Antibody Fv variants against a Pacearchaeota LAGLIDADG protein

The target is a homing endonuclease LAGLIDADG domain-containing protein from Candidatus Pacearchaeota.

Target sequence (residues cited without a prefix): MKLKPSAKMKRRYLLIRGGKKDIENAILDYIGILGWANSSPYFVGQKGKEWILAVNRKELDRVKASFAVYPEKIEVIKVSGTLRGIK

Starting Fv (heavy chain H:, light chain L:, each numbered sequentially): VH: EVQLVQSGAEVKKPGESLKISCKGSGYDLDDVYIGWVRQMPGKGLEWMGDITMEDLLITYSEKFKVQVTISADKSISTAYLQWSSLKASDTAMYYCARKRYERIGGQYIYTVYWGQGTLVTVSS VL: DIVMTQTPLSLSVTPGQPASISCRSSQSLVNPFGYAYVHWYLQKPGQSPQLLIYKVSNRASGVPDRFSGSGSGTDFTLKISRVEAEDVGVYYCSQKLQGLQTFGQGTKVEIK

All structures and outcomes here are computed rather than measured, so real binding may differ.

1. With H:p.Tyr108Leu, predicted binding improves greatly. In CDR-H3, tyrosine rests against Asn25 and Asp29 and hydrogen-bonds to Tyr70. Leucine keeps the packing without the bond, while L:Tyr37 now reaches Tyr70 and L:Asn31 reaches Tyr30. The smaller side chain may let the light chain settle closer. This becomes the running best.

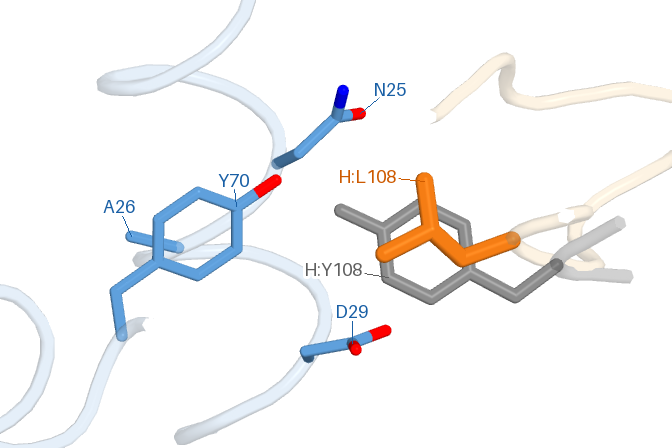
H:p.Tyr108Leu beside Asn25, Asp29 and Tyr70, with the old side chain gray, the new one orange and target residues blue. Dashes in these pictures mark polar contacts in a single prediction; a bond that most other predictions lack is treated as absent in the text.

2. By the model's reckoning, H:p.Asp55Gly/L:p.Leu97His is a weaker binder than the running best. H:55 only grazes Lys49 either way. In CDR-L3, histidine gives up leucine's packing against Val69, and neighbouring L:Gln98 loses its backbone hydrogen bond with Tyr70. That suggests a disturbed loop, though the swaps are not separated. Neither is kept.

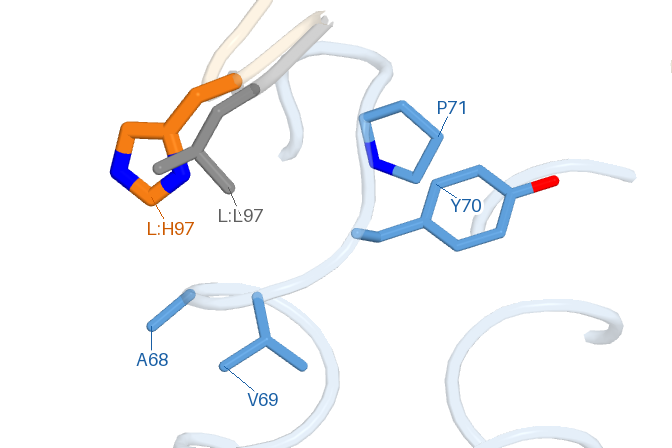
L:p.Leu97His with the target stretch from Ala68 to Pro71.

3. In the computational screen, L:p.Pro32Val/L:p.Leu97Phe is predicted to weaken binding sharply. Valine preserves proline's contact with Tyr30, but phenylalanine merely brushes Ala68, Val69 and Pro71. As in round 2, a ring seems a poor substitute for leucine, although losing proline could also loosen CDR-L1. The pair is dropped.

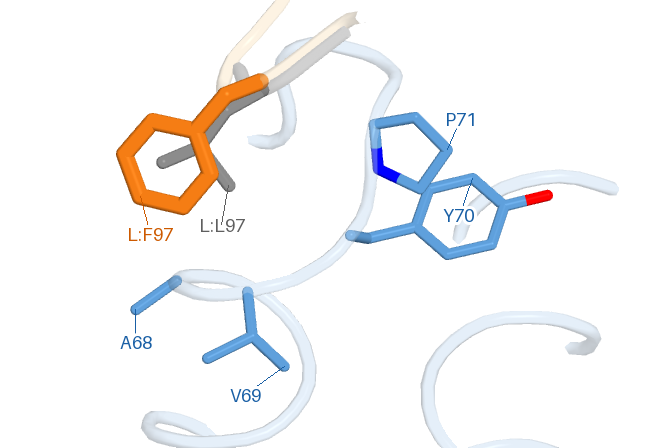
L:p.Leu97Phe near Ala68, Val69 and Pro71.

4. For H:p.Thr52Tyr/H:p.Arg103Tyr, predicted affinity is higher than for the running best. H:Tyr52 reaches Gly19 in a target loop, where threonine makes no lasting contact. H:Tyr103 stays against Leu28 but sheds arginine's hydrogen bonds to Asn25 and salt bridge to Asp29, while H:Tyr101 picks up a backbone hydrogen bond to Asn25. Aromatic packing may outweigh the lost polar contacts, but neither swap can claim the gain alone. Both carry forward.

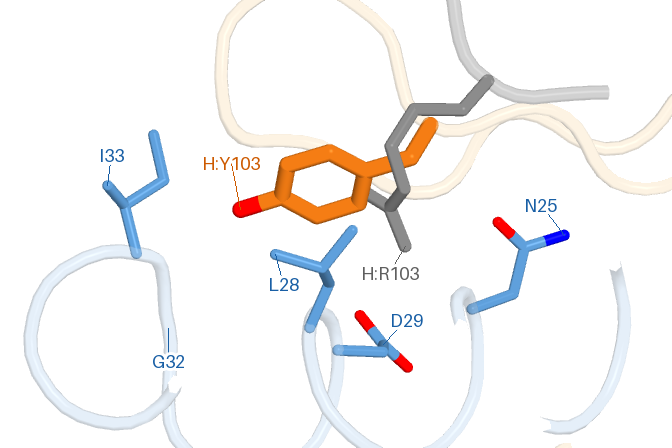
H:p.Arg103Tyr with Asn25, Leu28 and Asp29.

5. The L:p.Phe33Tyr variant shows essentially unchanged binding in the model. The CDR-L1 ring slips off Tyr30, and L:Asn31 leaves Val69, so these contacts appear dispensable here. The running best stands.

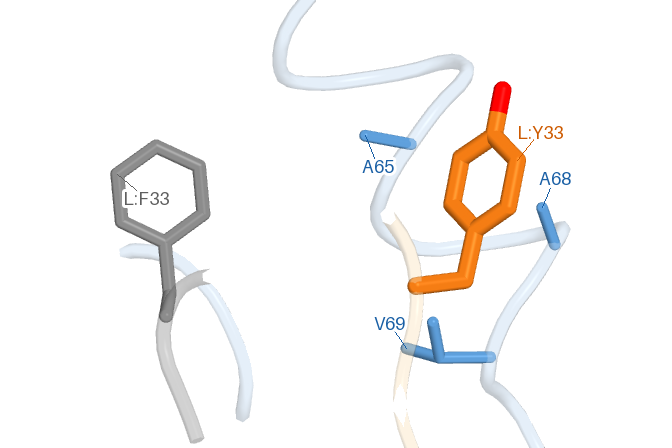
L:p.Phe33Tyr near Ala65, Ala68 and Val69, with the old binder laid onto the new pose.

6. With H:p.Asp50Arg/L:p.Gly99Gln, predicted binding weakens greatly. Arginine turns a like-charge pairing with Glu72 into a salt bridge, and glutamine keeps glycine's backbone bond to Pro71 while touching Glu72 and Lys73. However, the light chain loses packing against Tyr30, Val69 and Tyr70. The added bulk may push it out of position. Neither swap is kept.

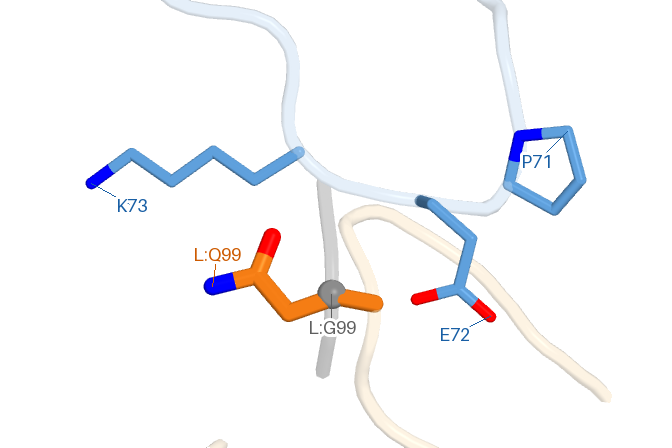
L:p.Gly99Gln beside Pro71, Glu72 and Lys73.

7. The model rates H:p.Leu108His/L:p.Asn31Met a weaker binder than the running best. Histidine adds hydrogen bonds to Asn25 and Asp29, but methionine abandons asparagine's contacts with Tyr30 and Val69, and H:Tyr101 leaves Pro71. The new bonds may not repay those losses and the cost of burying a polar ring. Both swaps are discarded.

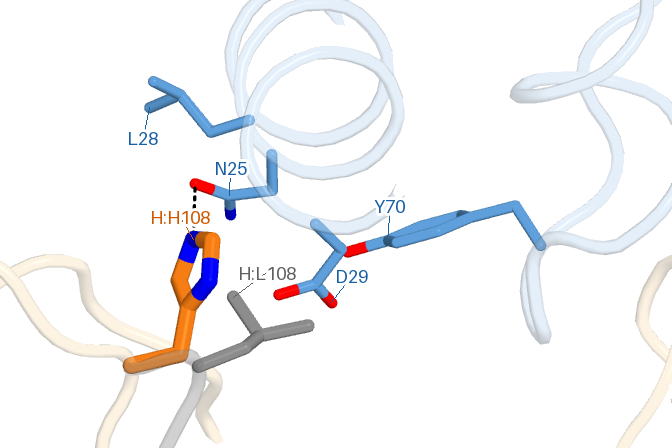
H:p.Leu108His among Asn25, Leu28, Asp29 and Tyr70.

8. In the screen, H:p.Tyr101Asn is predicted to leave binding about the same. The ring's contact with Pro71 disappears, the backbone hydrogen bond to Asn25 survives, and H:Leu108 gains contact with Tyr70. The ring therefore seems optional, though the running best retains it.

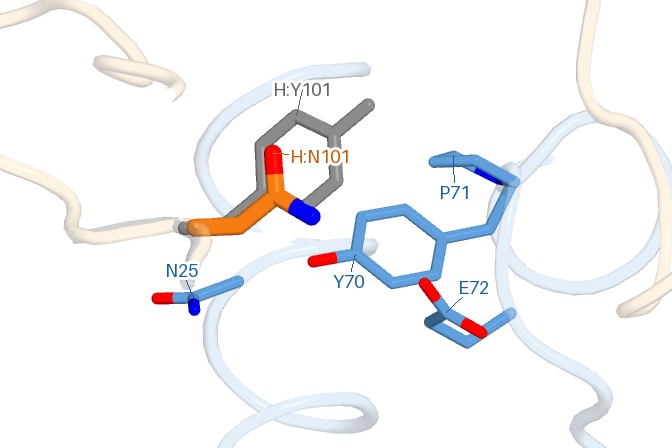
H:p.Tyr101Asn with Asn25, Tyr70 and Pro71.

9. For H:p.Glu102Tyr/L:p.Leu97Val, computed affinity is similar to that of the running best. Either residue at H:102 only skims Asn25. Valine maintains the Val69 contact, suggesting that a smaller branched aliphatic group suffices at L:97. The pair is not adopted.

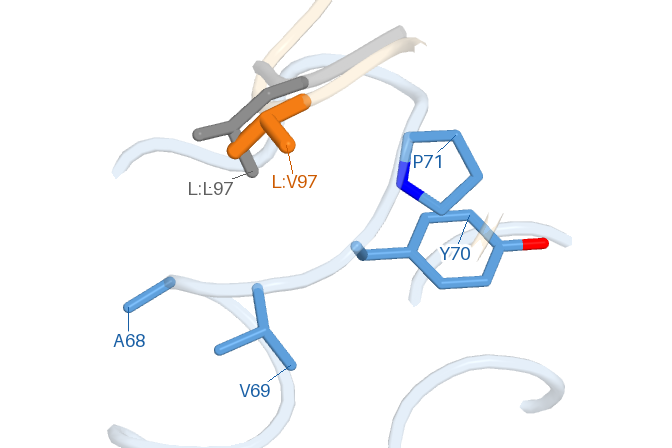
L:p.Leu97Val alongside Ala68, Val69 and Pro71.

10. The L:p.Lys96His/L:p.Gly99Tyr variant shows greatly reduced predicted binding. Histidine bonds to the Pro71 backbone but forfeits lysine's salt bridge with Glu72. Tyrosine reaches Lys73, while light-chain packing against Val69 and Tyr70 is lost, as in round 6, along with L:Gln98's backbone bond to Pro71. Lost charge and crowding could both contribute. The running best is unchanged.

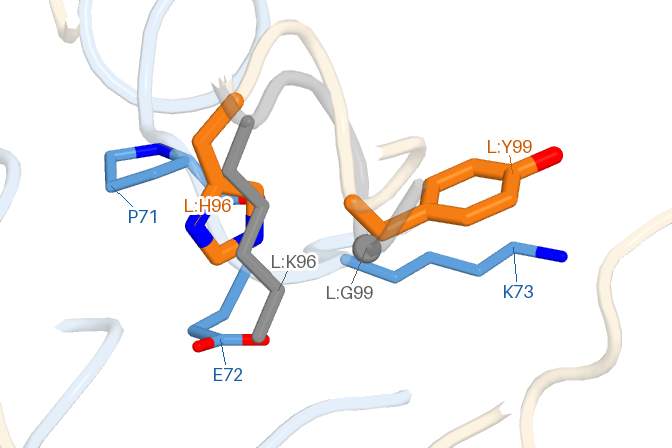
L:p.Lys96His/L:p.Gly99Tyr beside Pro71, Glu72 and Lys73.

11. With H:p.Tyr101Trp/L:p.Tyr37Lys, modelled binding weakens. Tryptophan still covers Pro71, but the backbone bond to Asn25 goes. L:Lys37 replaces tyrosine's hydrogen bond to Asp29 with a salt bridge and loses the Tyr70 contact. Meanwhile L:Lys55 loses its own bridge to Asp29, so one ion pair apparently just displaces another. Neither swap stays.

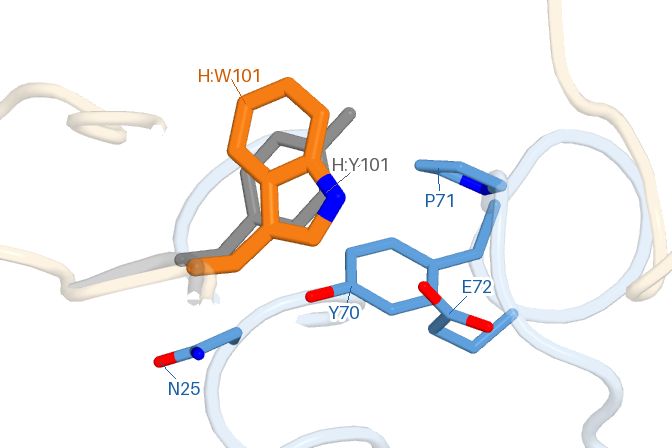
H:p.Tyr101Trp near Asn25, Tyr70 and Pro71.

12. By the model's reckoning, H:p.Tyr103Met/L:p.Lys96Tyr binds far more weakly than the running best. Methionine holds on to Leu28 and adds Asn25 and Asp29. L:Tyr96 touches Pro71 but no longer engages Glu72. This second steep fall without L:Lys96 points to its salt bridge, although neither round isolates it. The pair is dropped.

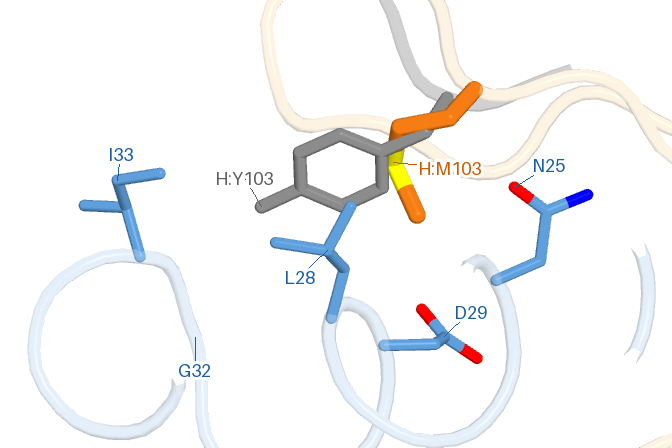
H:p.Tyr103Met with Asn25, Leu28 and Asp29.

13. The screen predicts little change in binding for H:p.Asp31Asn/L:p.Leu97Ile. Asparagine rests against Lys21, which aspartate only grazes in the running best. Isoleucine preserves the Val69 contact, again consistent with an aliphatic preference. The running best stays as it is.

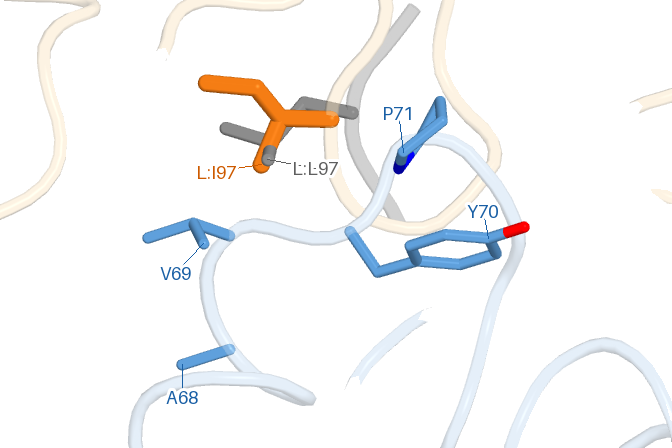
L:p.Leu97Ile next to Ala68, Val69 and Pro71.

14. For L:p.Phe33Tyr/L:p.Tyr35Lys, expected affinity is higher than for the running best. The L:33 ring stays against Tyr30 this time. At L:35, lysine trades tyrosine's packing and hydrogen bond with Tyr30 for packing and a salt bridge with Asp29, and L:Lys55 keeps its own bridge. Since L:p.Phe33Tyr alone is neutral in round 5, the lysine probably drives the gain, though the two may cooperate. Both carry forward.

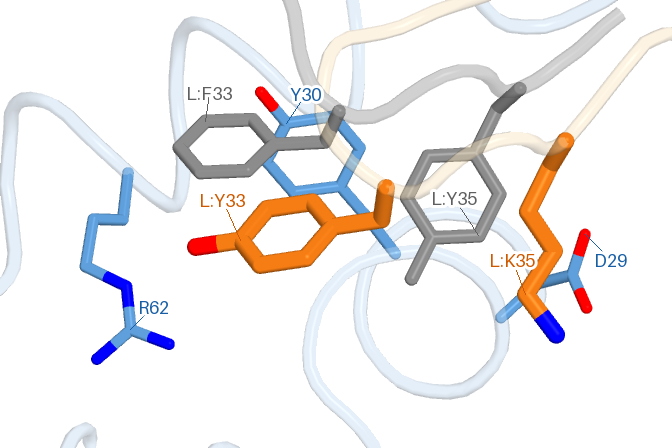
L:p.Phe33Tyr/L:p.Tyr35Lys with Asp29, Tyr30 and Arg62.

15. The H:p.Leu108Tyr/L:p.Gly99Glu variant shows much poorer predicted binding. The model cannot place it reliably, so there are no trustworthy new contacts to explain the result. It reverses round 1, removing a leucine that lies against Asn25, Asp29 and Tyr70. It also puts an acid where glycine bonds to Pro71, possibly repelling Glu72. Neither swap is kept.

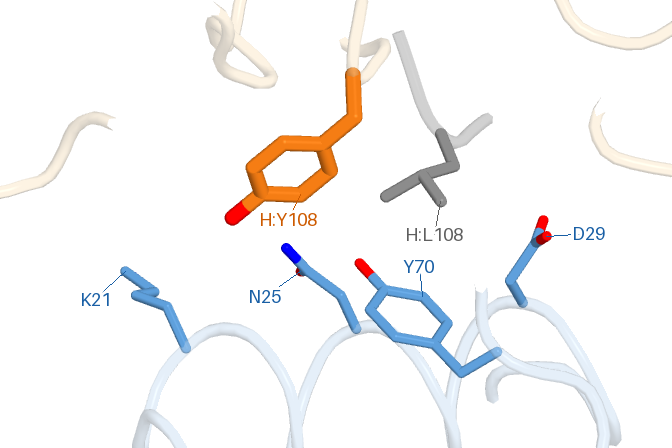
H:p.Leu108Tyr near Asn25, Asp29 and Tyr70, with the variant laid onto the earlier design's pose.

16. With H:p.Tyr33Ala/H:p.Tyr103Phe, predicted binding weakens. Phenylalanine meets Leu28 as tyrosine does, whereas alanine removes CDR-H1's hydrogen bond to Asp22 and its packing against Asp22 and Glu72. The truncation is the likelier cause, and the pair is set aside.

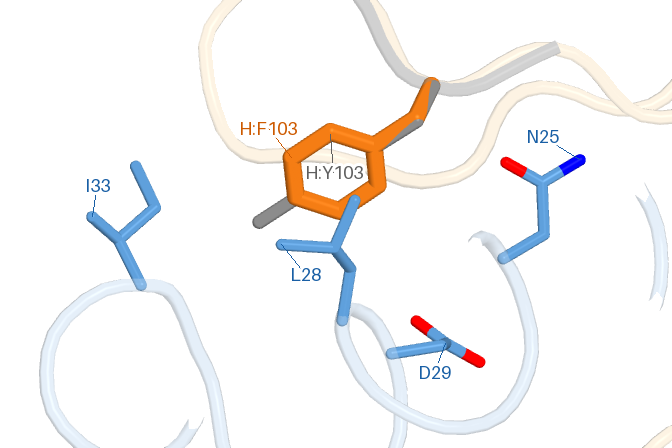
H:p.Tyr103Phe beside Asn25, Leu28, Asp29 and Ile33.

The best design overall is the round 14 variant, predicted to bind far better than the start. It carries H:p.Thr52Tyr/H:p.Arg103Tyr/H:p.Tyr108Leu/L:p.Phe33Tyr/L:p.Tyr35Lys, and its interface is modelled with confidence.

Final sequence: VH: EVQLVQSGAEVKKPGESLKISCKGSGYDLDDVYIGWVRQMPGKGLEWMGDIYMEDLLITYSEKFKVQVTISADKSISTAYLQWSSLKASDTAMYYCARKRYEYIGGQLIYTVYWGQGTLVTVSS VL: DIVMTQTPLSLSVTPGQPASISCRSSQSLVNPYGKAYVHWYLQKPGQSPQLLIYKVSNRASGVPDRFSGSGSGTDFTLKISRVEAEDVGVYYCSQKLQGLQTFGQGTKVEIK

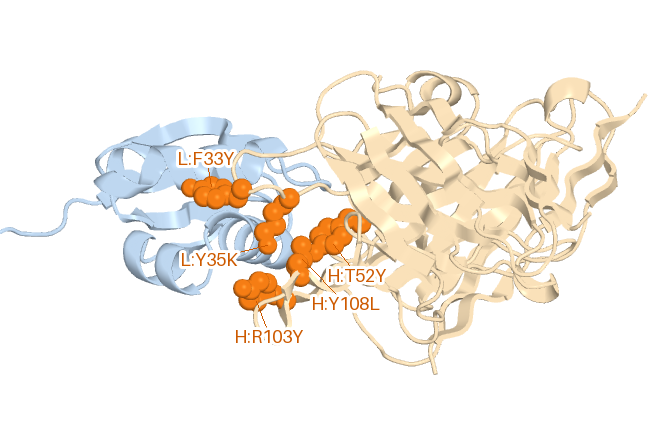
The whole final complex, with the target pale blue, the binder pale orange and side chains that differ from the start as orange spheres.

So what does this target want? The predictions favor a binder that grips both the helical face from Lys21 to Tyr30 and the stretch from Phe67 to Glu72. On the helix, they favor leucine over tyrosine at H:108, the clearest single-swap result. Asp29 is best served by lysines at L:35 and L:55 plus a hydrogen bond from L:Tyr37. H:Tyr33 holds Asp22, and L:31 to L:33 line Tyr30. Tyrosines at H:52 and H:103, facing Gly19 and Leu28, are favored as a pair.

On the second patch, the predictions favor lysine at L:96 for Glu72, a branched aliphatic residue at L:97 for Val69, and glycine at L:99, with the backbone hydrogen bonds of L:98 and L:99 intact. H:31, H:101 and H:102 look more forgiving.

The things to avoid, all inferred from paired swaps, are rings at L:96 or L:97, large side chains at L:99, lysine at L:37 and truncation of H:Tyr33. Be wary of any new salt bridge or hydrogen bond that costs packing elsewhere, since several such variants are predicted to bind more weakly.